# A nanobody against the sensor histidine kinase TmoS

The target is TmoS, a sensor histidine kinase from Planctomycetia; the sequence used may represent just one domain. The site considered here combines helical surface with a short strand and nearby loops.

Target sequence: MSAIDLPMIKLPAPAPKSRRAKHEVLWVDDDPNLTAAYARRLLRRSFHVTPASDGMQGYWLTLMNRPDVIVTDLRMPRWEGQDLLECLQENQATAGIPTIVLSGYANQAKGYGLAAKNVVAVLQKPVDFKVLEAVLRRCVS

Starting nanobody: QVQLVESGGGLVQAGGSLRLSCAASGSDLSEKVVGWYRQAPGKQRELVAAINSRDNTLYADSVKGRFTLSRDNAKNTVYLQMNSLKPEDTAVYYCNVPDVYNYWGQGTQVTVSS

Predicted structure:
Amino acid sequence: MSAIDLPMIKLPAPAPKSRRAKHEVLWVDDDPNLTAAYARRLLRRSFHVTPASDGMQGYWLTLMNRPDVIVTDLRMPRWEGQDLLECLQENQATAGIPTIVLSGYANQAKGYGLAAKNVVAVLQKPVDFKVLEAVLRRCVS
Amino acid sequence: QVQLVESGGGLVQAGGSLRLSCAASGSDLSEKVVGWYRQAPGKQRELVAAINSRDNTLYADSVKGRFTLSRDNAKNTVYLQMNSLKPEDTAVYYCNVPDVYNYWGQGTQVTVSS
Repeated sequence: MSAIDLPMIKLPAPAPKSRRAKHEVLWVDDDPNLTAAYARRLLRRSFHVTPASDGMQGYWLTLMNRPDVIVTDLRMPRWEGQDLLECLQENQATAGIPTIVLSGYANQAKGYGLAAKNVVAVLQKPVDFKVLEAVLRRCVS
Repeated sequence: QVQLVESGGGLVQAGGSLRLSCAASGSDLSEKVVGWYRQAPGKQRELVAAINSRDNTLYADSVKGRFTLSRDNAKNTVYLQMNSLKPEDTAVYYCNVPDVYNYWGQGTQVTVSS
């Protein structure tokens, strides 16, 4: 129960948010080559991707550098994506960040167990880049 | 390519101090989040402390008040000053920098004897 064991970490008073030249995406996925491939394409579309290899790192990075949008895989060796979603929703500092879920099991992700308000889309893997970019644009507009 | 080299680990008696260093090449640490993680035998890797590009820091509750992060941008190095060390601080300590890939150092062993 990794989400239950994570202490609620309060962020220090945040530095003033400056205008960003690029939209900040946190990508939580245990496949580093896939993440890097999307990151390269997204950079050309004004999205900067920061990788996280599991939900614990994803949560920690969210607290340190609040992203504009989170993309997370549902299945990971430690801290599954559902555990991450629960932690994000329970912390006021992170509950408002739009989150996109990637899943190889669309029916599992769509109807079963996902109740988080900040999940704005569930996309089935493999994800069409045009679809991904369109959803990301809606999250940051 | 990004390379991270941790140093400063060793054996110390309880109550002692160590300073860990994470030196980087191929990545400008002044613009990144730098994290220190640790892993004790049989346990999951856990975050210890992190510093972002604006020098905001975050510490795990178990180390708060005893450990201090600092940055030397001229040397492209982040330091973890560990004071009042306890046997439960015994672990391999890893430096982490999320950049294009999620980069990790090789780790440095810290052993605190009672």

Numbering runs sequentially along each chain, without an antibody numbering scheme. Every structure and every effect on binding described here is computed, not measured. Substitutions are always in the nanobody, and each variant is built from the running best and compared with it.

## Val33Met and Asn102Trp

Val33 in CDR1 rests against target Leu61 and Met64, while Asn102 in CDR3 hydrogen-bonds to target Gln57. With both replaced, the predicted hold on the target is looser. The variant has no reliable placement, though lost polar pairing or added bulk could be responsible.

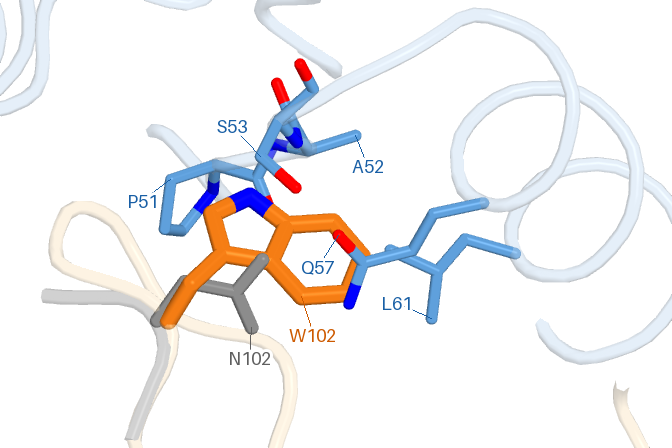
Asn102Trp is overlaid on the earlier pose near target Gln57 and Leu61, with the old side chain gray, the new one orange and target residues blue. Each close-up shows one of several predicted models, with close polar atoms joined by dashes; the description keeps to bonds found in a majority of the models.

## Val33Leu and Asn52Lys

Val33 changes alongside Asn52 of CDR2, which lies against target Met64 and hydrogen-bonds to its backbone and to target Asn65. This variant underperforms the running best in predicted binding. Its position is uncertain; a long, charged lysine probably cannot reproduce the short reach of asparagine's amide.

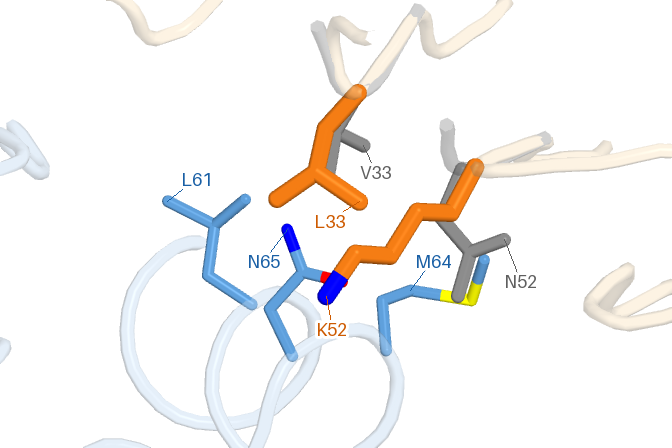
Val33Leu and Asn52Lys are overlaid on the earlier pose beside target Leu61, Met64 and Asn65.

## Thr57Ile and Pro98Tyr

Thr57 in CDR2 has no lasting contact, whereas Pro98 in CDR3 nestles against target Thr50, Pro51 and Leu61. Swapping in isoleucine and tyrosine is expected to leave a much weaker binder. No dependable pose emerges, perhaps because proline both fits this surface and constrains the loop.

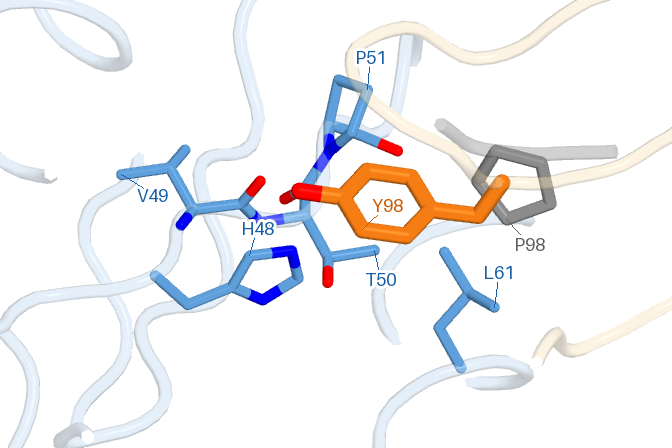
Pro98Tyr is overlaid on the earlier pose near target Thr50, Pro51 and Leu61.

## Asn56Asp, Leu58Ile and Tyr59His

In CDR2, Asn56 grazes target Pro12 and Met64, Leu58 meets target Ile9, Trp60, Leu63 and Met64, and Tyr59 has no steady partner. Predicted binding is stronger than that of the running best, and all three substitutions carry forward.

Asp56 remains peripheral, and His59 brushes target Pro7. Ile58 keeps its hydrophobic neighbors except Leu63, while nanobody Ala50 loses contact with target Met64. These contacts do not explain the gain.

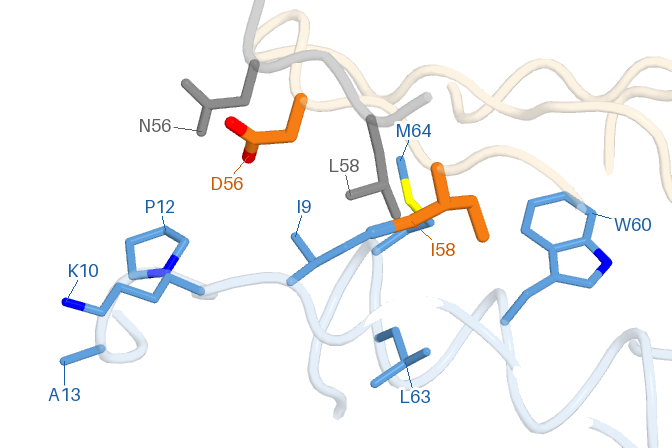
Leu58Ile and Asn56Asp appear with target Ile9, Pro12, Trp60, Leu63 and Met64.

## Gly35Glu and Arg54Tyr

Gly35 in CDR1 only skims target Trp60, and Arg54 in CDR2 lightly touches target Pro12 and Met64. The modelled hold becomes much tighter, making this variant the running best.

Glu35 hydrogen-bonds to target Gln57, and Tyr54 brushes the target loop from Ala13 to Ala15. Elsewhere, Ile58 reaches target Leu63, Asp99 hydrogen-bonds to target His48, and Val100 forms a backbone-to-backbone hydrogen bond with target Val49. Glutamate plausibly supplies an anchor that glycine cannot, helping CDR3 settle along the target strand, although neither substitution is tested alone.

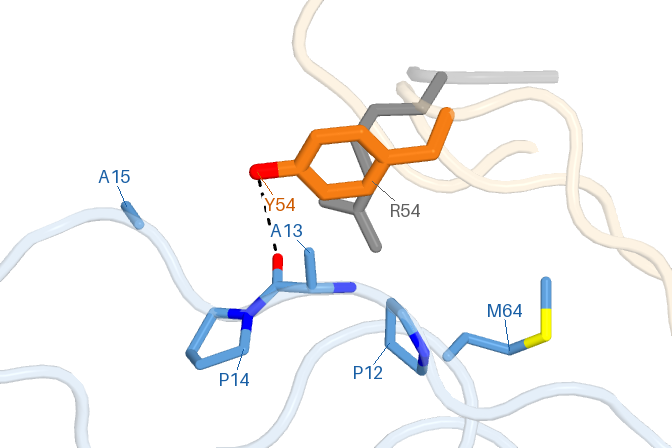
Arg54Tyr appears beside target Ala13, Pro14 and Ala15.

## Ala50Val and Tyr54Phe

Ala50 in CDR2 now sits against target Trp60 and Met64, while Tyr54 skirts target Ala13 to Ala15. The variant falls far short of the running best in predicted binding. It finds no convincing pose. Valine may crowd a space suited to a methyl group, though loss of the tyrosine hydroxyl could also matter.

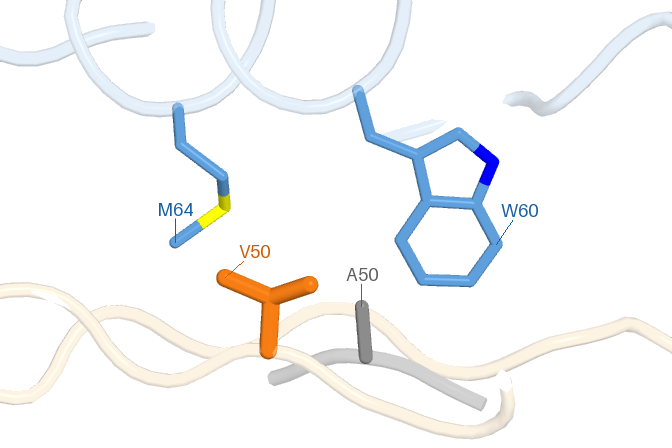
Ala50Val appears with target Trp60 and Met64.

## Asn52Leu and Ile58Tyr

Asn52 bonds to the backbone of target Met64, and Ile58 covers target Ile9, Trp60, Leu63 and Met64. Replacing both is predicted to give a far weaker binder. The placement is unresolved, but leucine's side chain cannot hydrogen-bond, and tyrosine may be too large for the patch.

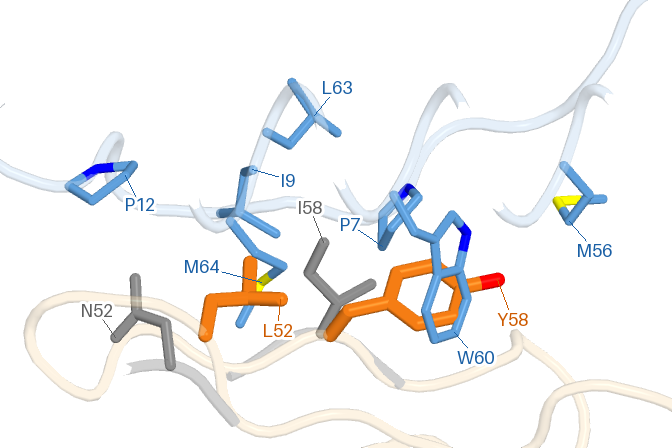
Ile58Tyr and Asn52Leu are overlaid on the earlier pose near target Trp60, Leu63 and Met64.

## Ile58Val and Val100Ser

Ile58 occupies that same hydrophobic patch, while Val100 pairs its backbone with target Val49. Computed binding is much weaker than that of the running best.

Val58 no longer reaches target Leu63, and Ser100 merely grazes target Ala36, Val49 and Pro51. Also lost are the Asp99 and Asn102 hydrogen bonds and Val33's contact with target Met64. Valine favors an extended backbone, so its removal from position 100 may unsettle the strand pairing.

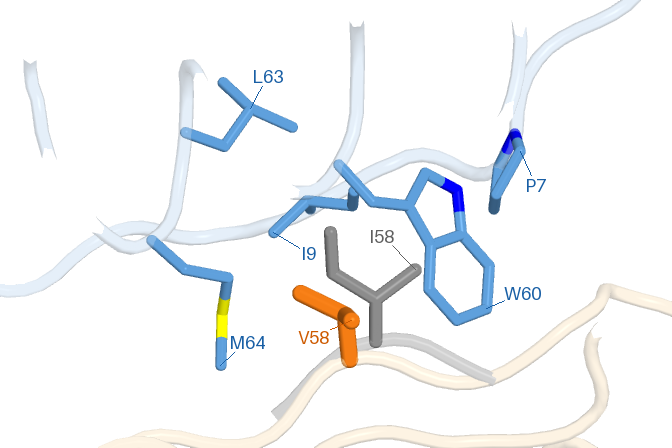
Ile58Val appears with target Ile9, Trp60, Leu63 and Met64.

## Ile51Gln and Asp99His

Ile51 in CDR2 has only glancing contact with target Met64; Asp99 hydrogen-bonds to target His48. The predicted hold is far looser. The nanobody adopts another pose, with His99 against target Trp79 and Asp83 and Gln51 brushing target Trp60. Losing the carboxylate may release CDR3, while a polar residue at 51 could disturb the nanobody's own core.

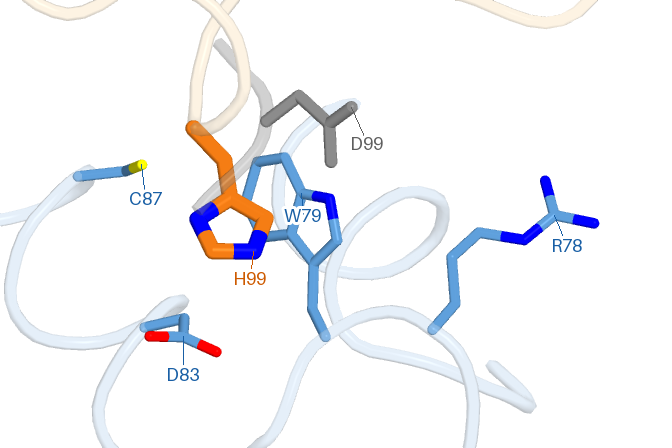
Asp99His appears near target Trp79 and Asp83, with the earlier binder overlaid on the new pose.

## Val100Trp and Tyr101Phe

Val100 pairs with target Val49, and Tyr101 lightly touches target Pro32, Ala36 and Pro51. This variant trails the running best in modelled binding.

Phe101 settles against target Thr35, Ala36 and Pro51, but Trp100 has no stable partner. The Asp99 hydrogen bond and Val33's contact with target Met64 disappear too. Added hydrophobic contact apparently fails to repay the lost strand pairing.

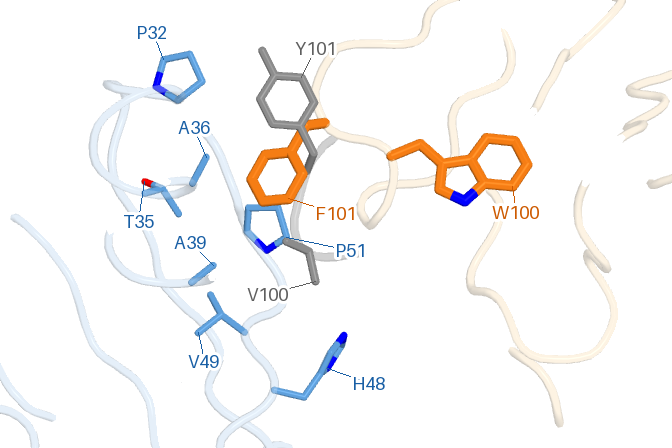
Tyr101Phe and Val100Trp appear with target Thr35, Ala36, Val49 and Pro51.

## Glu31Met, Val33Tyr and Asp99Asn

Glu31 in CDR1 has no consistent contact, Val33 meets target Leu61 and Met64, and Asp99 bonds to target His48. Together the substitutions are expected to leave a much weaker binder. No trustworthy complex results. A ring at 33 may crowd the target helix, and a neutral amide at 99 may suit histidine less well.

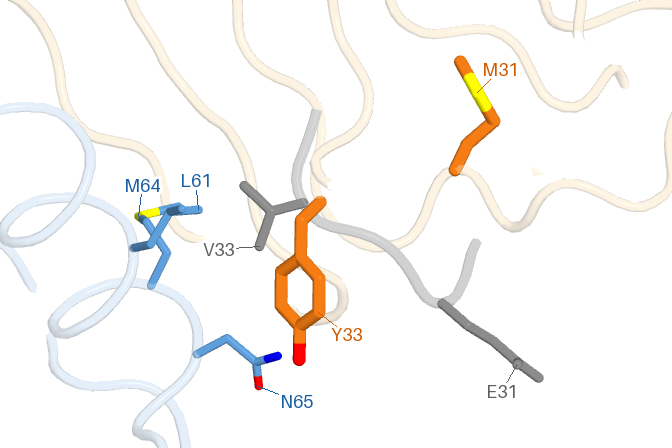
Val33Tyr and Glu31Met are overlaid on the earlier pose near target Leu61, Met64 and Asn65.

## Val33Met, Asn52Phe and Asp56Val

All three original residues border target Met64: Val33 through hydrophobic contact, Asn52 with a hydrogen bond, and Asp56 only faintly. Predicted binding is far below that of the running best. The pose is again uncertain; extra bulk and a missing amide may both disrupt the fit around Met64.

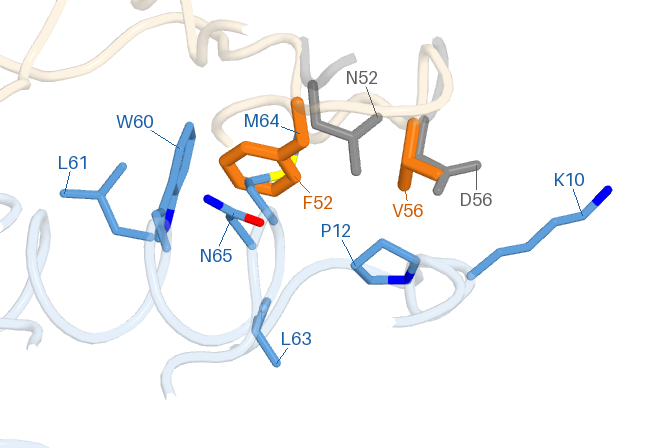
Asn52Phe and Asp56Val are overlaid on the earlier pose near target Pro12, Met64 and Asn65.

## Asp99Gly, Tyr101Phe and Asn102Arg

Asp99 and Asn102 hydrogen-bond to target His48 and Gln57 respectively, while Tyr101 skims the surface around target Ala36. The computed hold is much looser. In a different pose, Gly99 grazes target Trp79 and Cys87, Phe101 grazes target Glu90, and Arg102 finds no regular partner. Removing both polar anchors probably frees CDR3 from its site.

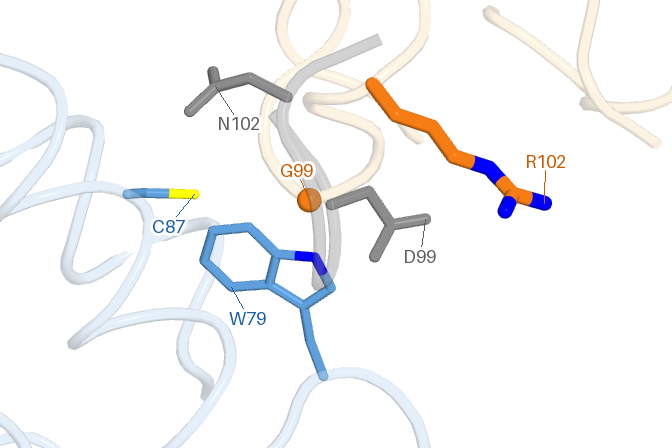
Asp99Gly and Asn102Arg appear with target Trp79 and Cys87, with the earlier binder overlaid on the new pose.

## Asn52Ile and Asp99Glu

Asn52 bonds to the backbone of target Met64, and Asp99 to target His48. This variant greatly underperforms the running best in predicted binding.

The nanobody relocates: Ile52 meets target Lys130 and Val131, and Glu99 forms a salt bridge with target Arg138. Retaining the negative charge is not enough here, perhaps because glutamate is longer or because the Asn52 bond goes with it.

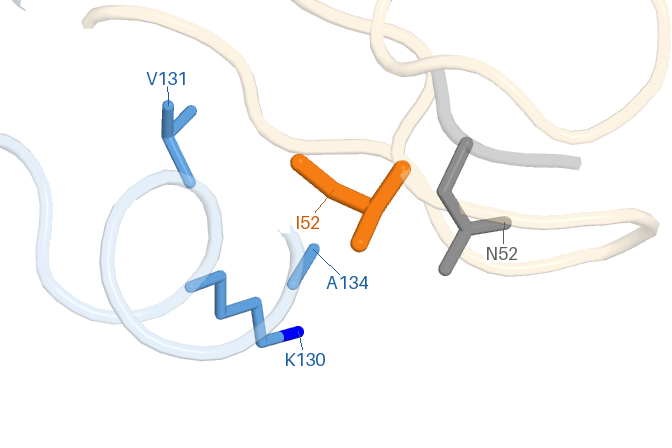
Asn52Ile appears near target Lys130 and Val131, with the earlier binder overlaid on the new pose.

## Ile58Leu and Tyr101Ile

Ile58 contacts target Ile9, Trp60, Leu63 and Met64, while Tyr101 sits loosely by target Pro32, Ala36 and Pro51. Swapping in this pair is predicted to give a stronger binder, which becomes the running best.

Leu58, the starting residue restored, keeps those neighbors except Ile9. Ile101 lies firmly against target Ala36. A compact aliphatic side chain may suit that small nonpolar surface better than a ring, but the credit cannot be divided.

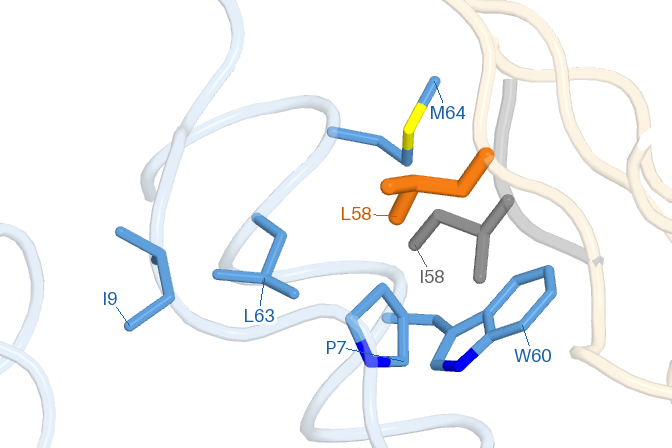
Ile58Leu appears with target Ile9, Trp60, Leu63 and Met64.

## Thr57Leu, Leu58Met and Pro98Asn

Thr57 now brushes target Met64, Leu58 covers target Trp60, Leu63 and Met64, and Pro98 meets target Thr50, Pro51 and Leu61. Modelled binding is much weaker than that of the running best. No pose is well supported. More flexible residues at 58 and 98 may loosen both hydrophobic contacts.

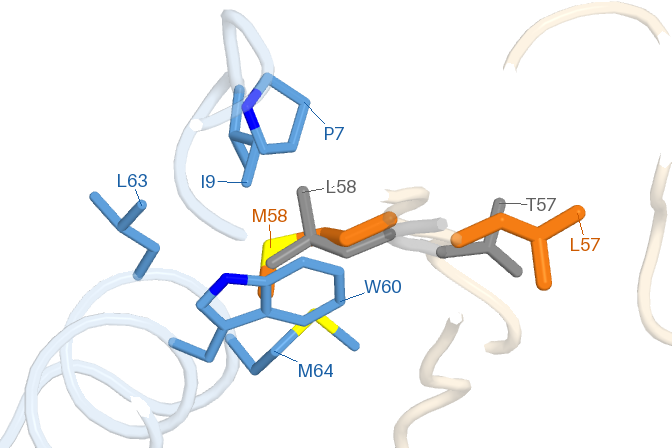
Leu58Met and Thr57Leu appear with target Trp60, Leu63 and Met64.

## Glu35Gln and Ile101Trp

Glu35 lies against target Gln57 and hydrogen-bonds to it, and Ile101 contacts target Ala36. The predicted hold is far looser.

Gln35 preserves the hydrogen bond, and Trp101 spans target Pro32 and Ala36. Nanobody Asn96 gains a bond to target Gln57 and Asn102 reaches target Pro51, while Leu58 loses target Leu63. The contacts do not readily explain so large a drop, although a neutral amide is generally a weaker acceptor than a carboxylate.

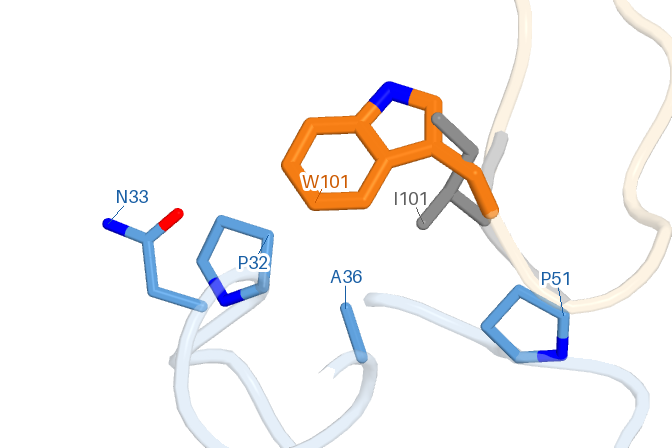
Ile101Trp appears with target Pro32 and Ala36.

## The resulting design

The overall best is the Ile58Leu and Tyr101Ile variant. Relative to the start, it carries Gly35Glu, Arg54Tyr, Asn56Asp, Tyr59His and Tyr101Ile. Its predicted binding is far stronger, and its interface is modelled with confidence.

Final nanobody: QVQLVESGGGLVQAGGSLRLSCAASGSDLSEKVVEWYRQAPGKQRELVAAINSYDDTLHADSVKGRFTLSRDNAKNTVYLQMNSLKPEDTAVYYCNVPDVINYWGQGTQVTVSS

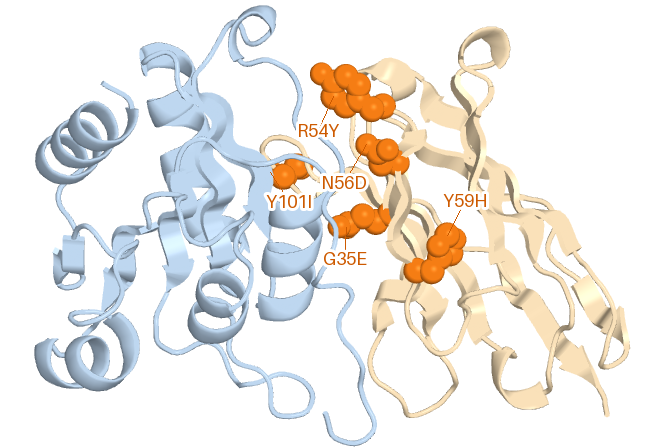
The final complex shows the target in pale blue and the nanobody in pale orange, with side chains that differ from the start as orange spheres.

## What the target wants

The predictions favor compact hydrophobic side chains against the target helix bearing Trp60, Leu61, Leu63 and Met64. The nanobody supplies Val33, framework Leu47, Ala50 and leucine or isoleucine at 58. Its Pro98 links that helix to target Thr50 and Pro51, and Ile101 covers target Ala36.

The favored polar anchors are Glu35 and Asn102 for target Gln57, Asn52 for the backbone of target Met64, and Asp99 for target His48. Val100 adds backbone pairing with target Val49. Framework Asp61 remains near target Asp5, a possible repulsion left untested.

The predictions argue against enlarging positions 33 and 50, replacing Asn52, Pro98, Asp99 or Val100, or trading polar anchors for bulk. Because substitutions always come in groups, these preferences are inferences, firmest where several variants agree.